Scientist: The target is UPF0235 protein BN140_2307 from Methanomicrobiales.

Target sequence: MESYADAVTETGSGVTILLDVTAGARRTSFPAGYNEWRKSIRCQVAAPAVDGKANRAIIDLIAETFGVSRADVSIISGHTSTSKTVAISGLSKPEILKLLSASGA

Starting binder: SEARAQFEELLAQHIENVKQFQALEDRLAETDDPEERERIREQIRVLAARAQELLQRAEELRAQHPENEELFSAFIFNIMDARQAMEEARRAR

Predicted complex (target, then binder):
Amino acid sequence: MESYADAVTETGSGVTILLDVTAGARRTSFPAGYNEWRKSIRCQVAAPAVDGKANRAIIDLIAETFGVSRADVSIISGHTSTSKTVAISGLSKPEILKLLSASGA
Amino acid sequence: SEARAQFEELLAQHIENVKQFQALEDRLAETDDPEERERIREQIRVLAARAQELLQRAEELRAQHPENEELFSAFIFNIMDARQAMEEARRAR
């Protein structure tokens, strides 16, 4: 598997992560694989893609996975797209990558 | 660099604007009161206007820093997407 590193970019206050999202999935799962074509981390949420429900579920799932509050997680692009960019405050790229590899268990 | 510092400043403002939008979406999901929903939609309109202002500032920085064209173009696209989502949420129901 190619490293998740290509999906994660350092910023001045944290990182951004590129996601490939499936809404309305049978189960919620993150990380749920890696899309080499788009260099994005797959994310599955059971919530439907309606009235912002999938986006709220993604924010909750990301916050839970990385041990941060909802206030530290923002969808900054792709609000109506399966390809989303998420900003996470307060964690470095090495910390994000460590947590992503641990989550594979 | 000056271009990078200006980019980081605008990015921080965009993140803050999006955080406020996320909080308003949460409030919309929690209430059926038509008057409260209308007040929230008006607040979303203000955030969309702020996104438009950020877009204009990002376009100016792109013009001022042609060596950073790709950085600012990607950022401009992110702001446009967020503004569209705010407009859609404002018009829903």

Colleague: Nothing here is measured; all structures and effects on binding are computed predictions.

Scientist: Does the binder mutant L11R bind better or worse than the starting design?

Colleague: Far worse; predicted binding drops sharply. L11, on the binder's first helix, rests against target T11, whereas with arginine no reliable bound arrangement emerges. A long, charged side chain probably fits poorly where leucine makes a nonpolar contact. The starting design remains the incumbent, our best so far.

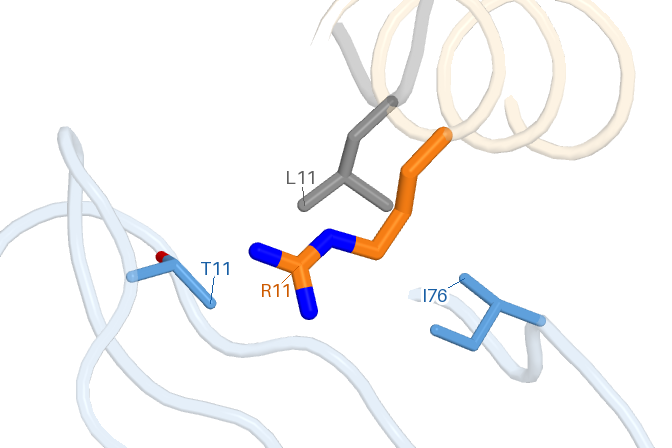
Binder substitution L11R near target T11 and I76, with the old side chain gray, the new one orange and target residues blue. Each close-up shows one of several predicted models, with close polar atoms joined by dashes; the description keeps to bonds found in a majority of the models.

Scientist: Does D81Y damage the interface?

Colleague: Yes, binding is predicted to suffer. On the binder's third helix, D81 sits against target S77 and G78 and hydrogen-bonds to H79 and the backbone of G78 and H79. Tyrosine only grazes S77 and G78, and binder Q22 also loses contacts. A compact carboxylate seems to suit this loop better than a bulky ring, so D81 stays.

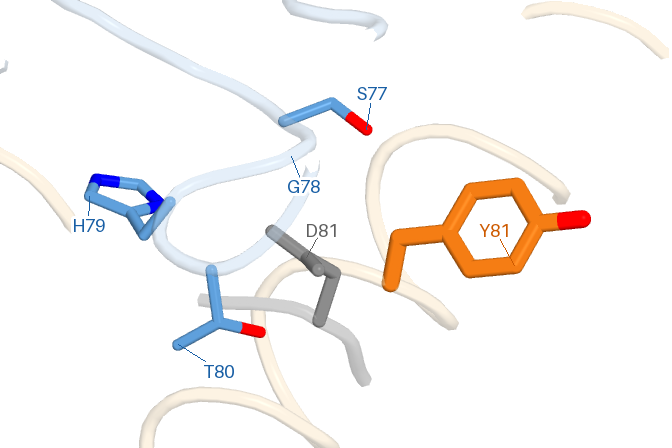
D81Y beside target S77, G78, H79 and T80.

Scientist: What does L11I do to affinity?

Colleague: It lowers the predicted affinity. Isoleucine fails to hold leucine's contact with target T11. Both are hydrophobic and equal in size, but isoleucine branches closer to the backbone, which suggests that shape matters here. The binder keeps leucine.

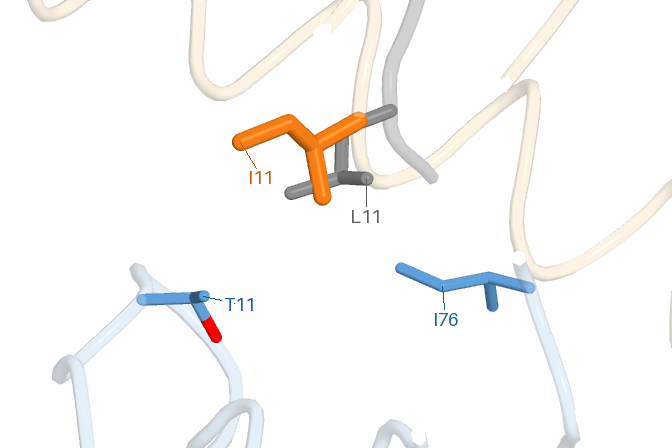
L11I with target T11 and I76.

Scientist: Does R4Q improve binding, or is it a liability?

Colleague: Neither; it is predicted to be neutral. R4, early in the binder's first helix, only brushes target E10, and glutamine makes no lasting contact. There is apparently little to lose, and the incumbent stands.

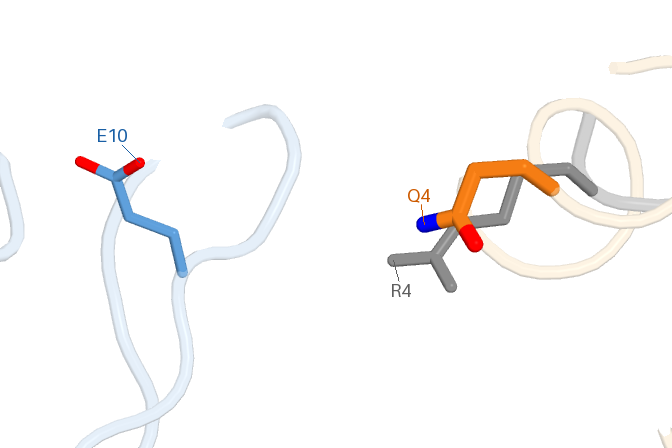
R4Q near target E10.

Scientist: Is L11V+A82T a better binder than the incumbent?

Colleague: No, it is modelled as a poorer binder and is dropped. On the third helix, binder A82 skims target I76 and H79, while threonine hydrogen-bonds to the I76 backbone and leans on H79. But valine loses target T11, and binder E8 loses its bond to the target's G12 backbone. Valine branches like isoleucine and may share its problem, though threonine could contribute too.

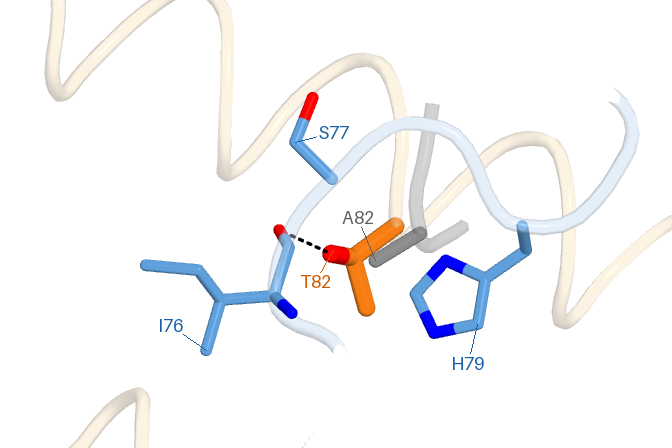
A82T beside target I76, S77 and H79.

Scientist: Suppose L11E+D81E is introduced. What happens to binding?

Colleague: It is expected to weaken greatly. The mutant cannot be placed on the target with confidence. One substitution puts charge against target T11, and the other lengthens the side chain that bonds to target G78 and H79. Either could be responsible, and neither is kept.

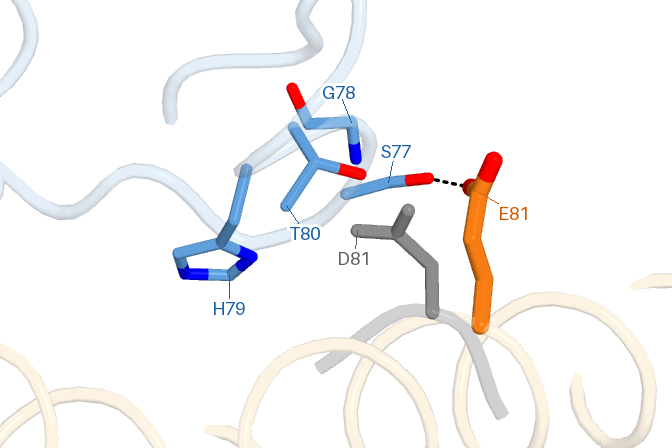
D81E with target S77, G78, H79 and T80.

Scientist: I'm deciding whether to order A29L+E88Q. Does it bind better or worse?

Colleague: Better; predicted binding improves. Binder A29, on the first helix, hardly reaches target R56, but leucine lies against D51, K53 and R56. Charged residues have hydrocarbon stretches that a leucine can cover. Binder position 88, on the third helix, just grazes target T80 before and after. Leucine thus looks the likelier cause, although the pair leaves that unproven. Both substitutions enter the incumbent.

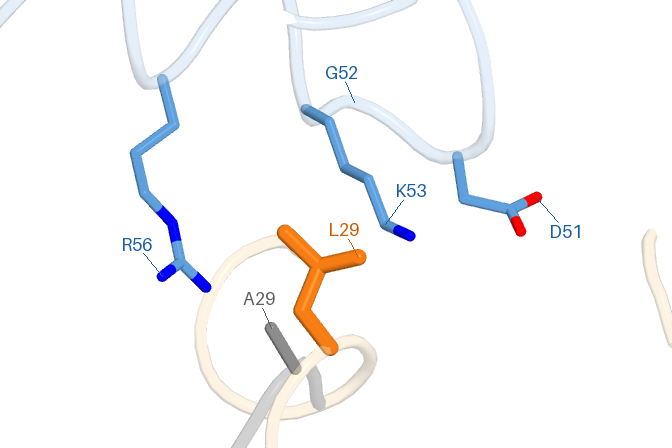
A29L near target D51, G52, K53 and R56.

Scientist: Can you tell me whether V18L+Q88N harms the interface?

Colleague: Yes, modelled binding suffers, so the incumbent stays. Binder residue 18, on the first helix, contacts target I76 as either valine or leucine, and residue 88 remains marginal at target T80. However, binder H14 loses its hold on target I76, and binder F21 leaves target H79, even as binder D81 gains a bond there. The larger leucine may crowd its neighbours, though its effect isn't isolated.

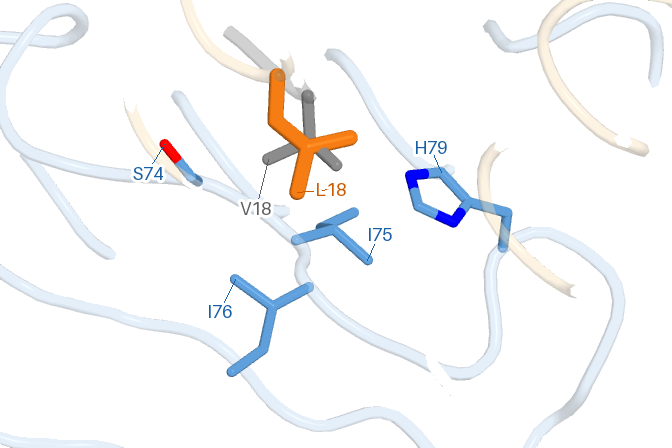
V18L with target S74, I75, I76 and H79.

Scientist: How does F77A+Q88E affect affinity?

Colleague: It lowers the computed affinity, and the pair is discarded. Binder F77, on the third helix, lightly touches target S77, which alanine doesn't, while residue 88 still skims target T80. Binder D81 gains contacts, but binder F21 and L29 lose target H79 and K53, respectively. The small local changes don't explain the result well; perhaps phenylalanine helps hold the binder's helices in position.

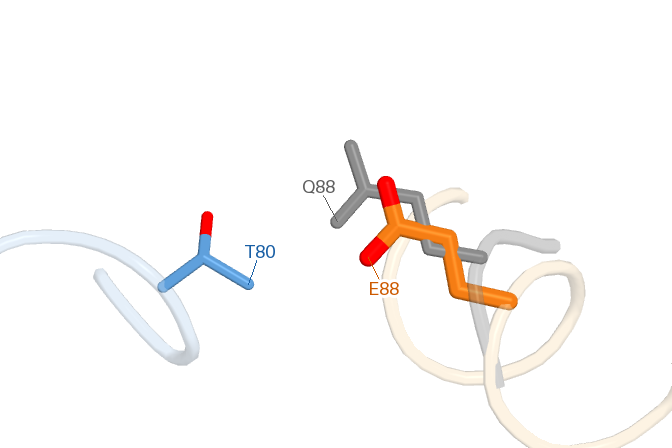
Q88E near target T80.

Scientist: Is A82W an improvement or a liability?

Colleague: It is a severe liability in the predictions. Alanine sits just within reach of target I76 and H79, and tryptophan leaves no dependable model of the complex. There is probably too little room for so large a ring. Alanine stays.

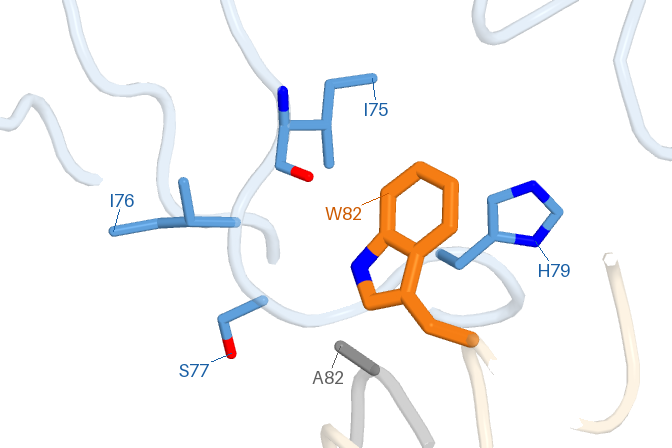
A82W beside target I75, I76, S77 and H79.

Scientist: Does A23D+E30D make a better binder than the incumbent?

Colleague: Yes, it is predicted to be the better binder, and both first-helix substitutions carry forward. Binder residue 23 has no stable target contact either way. Binder E30 only brushes target R56, whereas aspartate forms a salt bridge with it. Binder D26 adds a backbone hydrogen bond with that arginine, though binder D81 stops resting on target S77. The shorter acid may position its charge better, but A23D could also contribute.

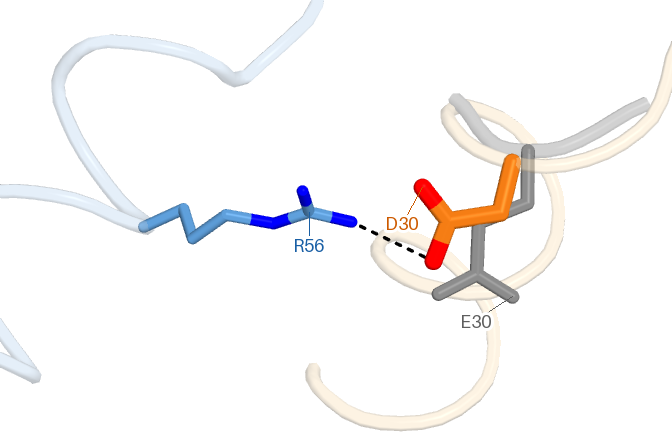
E30D with target R56.

Scientist: What would happen with H14I+Q88L?

Colleague: Predicted binding weakens a great deal, so neither is adopted. H14, on the binder's first helix, both lies against target I76 and hydrogen-bonds to its backbone. Isoleucine does neither, while binder residue 88 still only grazes target T80. Losing histidine is the more plausible cause, since a hydrocarbon side chain cannot replace that bond.

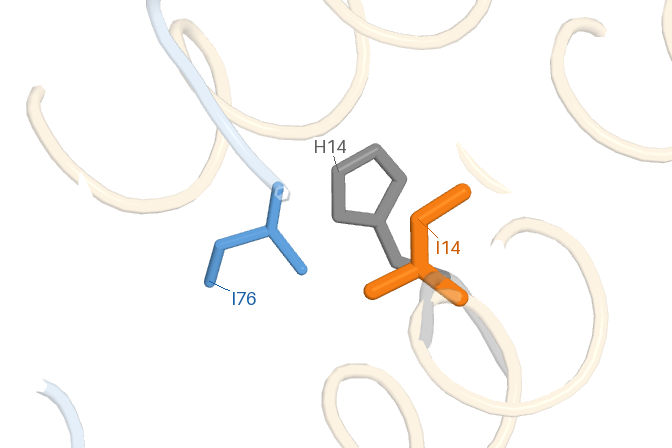
H14I beside target I76.

Scientist: Does L29D bind better or worse than the incumbent?

Colleague: Neither; predicted binding is about the same. Aspartate trades leucine's packing against target D51, K53 and R56 for a salt bridge with R56. Binder R93 picks up target D51, while binder Q22 loses target V73, S74 and I75. The gains and losses may cancel, suggesting that this patch accepts either packing or charge pairing. Leucine is retained.

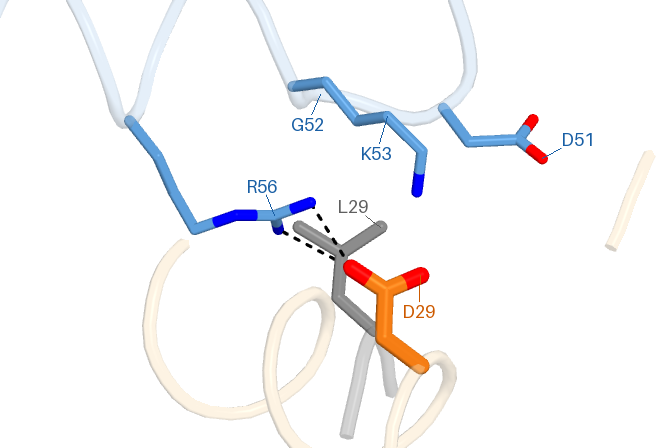
L29D near target D51, G52, K53 and R56.

Scientist: Does E8D+K19A damage the interface?

Colleague: Yes, binding is expected to suffer. Both sit on the binder's first helix. Aspartate keeps E8's hydrogen bond to the target's G12 backbone, but its packing shifts from T11 to G12. Alanine loses K19's bond to the target's A71 backbone and merely skims S74. Shortening either side chain could account for the decline, and the incumbent keeps both originals.

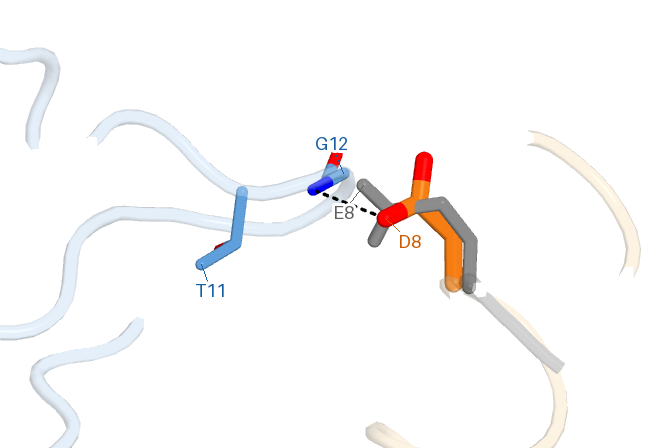
E8D with target T11 and G12.

Scientist: What does E8H+D30S do to affinity?

Colleague: It lowers modelled affinity sharply, and the mutant is set aside. Histidine preserves binder E8's contacts with target T11 and G12 and adds packing on G12. Serine, however, gives up the salt bridge to target R56, and binder D26 and L29 also lose contacts with that arginine. This points to the network around R56, without clearing histidine.

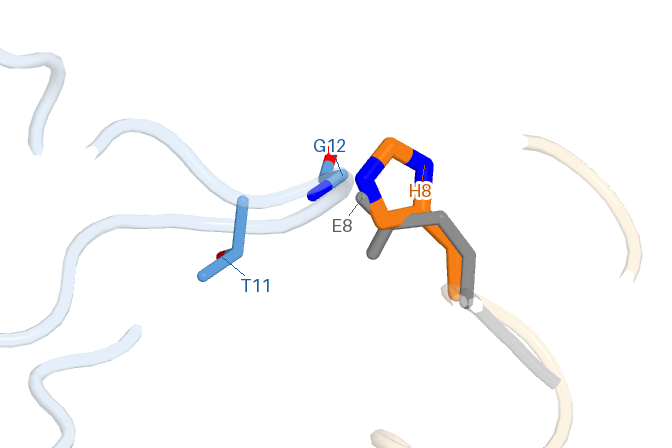
E8H beside target T11 and G12.

Scientist: Does E8Y+Q22L help binding, or hinder it?

Colleague: It is predicted to be a major liability, with no trustworthy bound structure. In the incumbent, binder E8 engages target T11 and G12, while Q22, on the same helix, touches target I59 and S74 and hydrogen-bonds to the V73 and I75 backbone. Tyrosine adds bulk and leucine removes a polar group, but their effects can't be separated. Neither is kept.

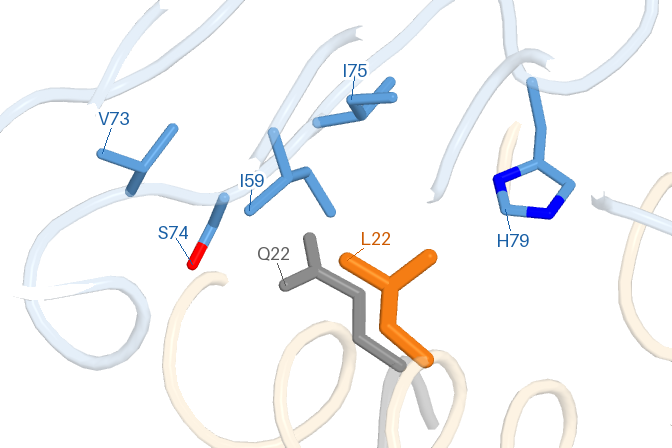
Q22L among target I59, V73, S74, I75 and H79.

Scientist: Is the V18S version a better binder?

Colleague: Yes, it is computed to bind better and becomes the incumbent. Serine contacts target I76 as valine does. Binder D26 gains packing against target R56, while binder Q22 loses target S74 and its bonds to the V73 and I75 backbone. These contacts don't readily explain the gain. A smaller residue may let the helix settle more comfortably, which would also fit the poorer mutant containing V18L.

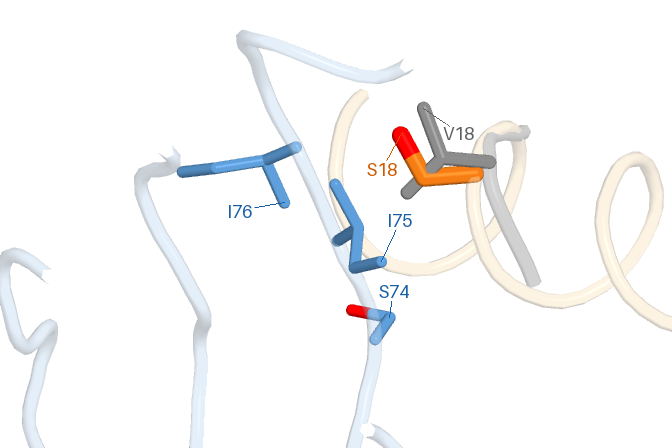
V18S with target S74, I75 and I76.

Scientist: Suppose E8I+A85I goes in. What happens to binding?

Colleague: It weakens greatly in the prediction, so the incumbent holds. On the binder's third helix, isoleucine extends A85's contact with target H79 to T80. At binder position 8, isoleucine loses target T11 and the G12 backbone bond, scarcely touching G12. Elsewhere, binder K19 and Q22 gain contacts while D26 and L29 lose some. Losing glutamate may be costly, though bulk at 85 could also shift the binder.

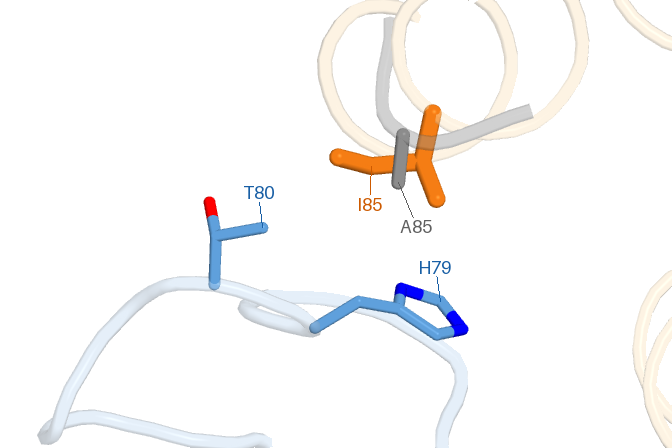
A85I near target H79 and T80.

Scientist: If I order N78M, should I expect better or worse binding?

Colleague: Neither; expect about the same. N78, on the binder's third helix, touches and hydrogen-bonds to target S77. Methionine gives up the bond but lies against both I76 and S77, so broader packing plausibly compensates. Asparagine stays.

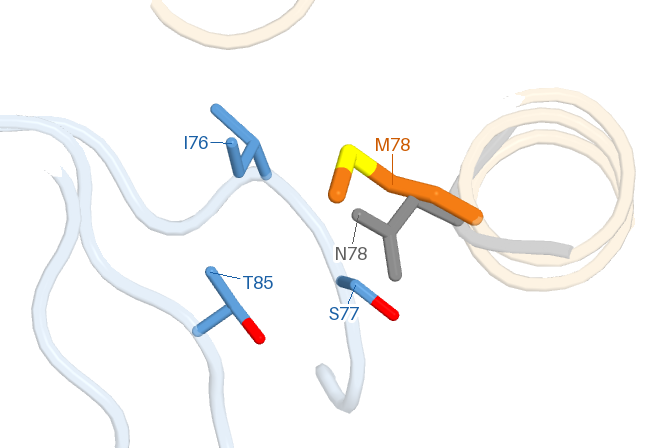
N78M beside target I76, S77 and T85.

Scientist: Which design is best overall?

Colleague: The one carrying V18S+A23D+A29L+E30D+E88Q. It is predicted to bind far better than the starting design, with a confidently modelled interface.

Final binder: SEARAQFEELLAQHIENSKQFQDLEDRLLDTDDPEERERIREQIRVLAARAQELLQRAEELRAQHPENEELFSAFIFNIMDARQAMEQARRAR

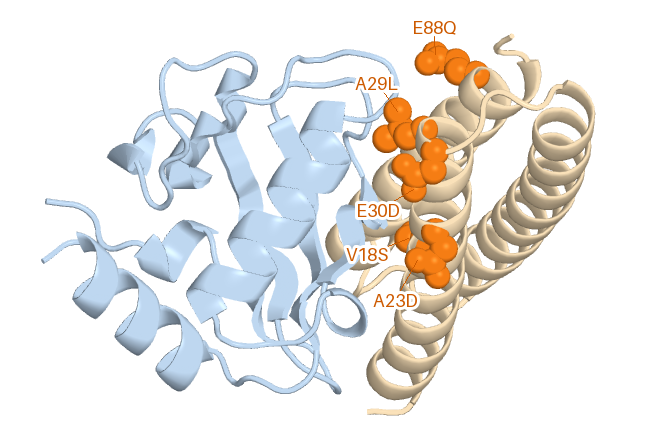
The final complex, with the target pale blue, the binder pale orange and side chains that differ from the start as orange spheres.

Scientist: What does this target want from a binder?

Colleague: The predictions favor aspartates at binder positions 26 and 30, both pairing with target R56 and D26 also with R70. Beside them, either leucine or aspartate serves at 29.

They also favor polar side chains that reach the target's backbone: binder E8 to target G12, H14 to I76, K19 to A71 and D81 to G78. The evidence for E8, H14 and K19 comes from paired substitutions, so it is less certain. Packing completes the interface, with binder L11 on target T11, I15 on A87, Q22 on I59, and F21 and A85 on H79. Binder position 18 does best with a small serine, while 78 accepts asparagine or methionine.

The predictions argue against charge or early branching at binder position 11, large rings at 81 or 82, and trading the backbone-binding side chains at 8, 14 and 19 for purely hydrophobic ones.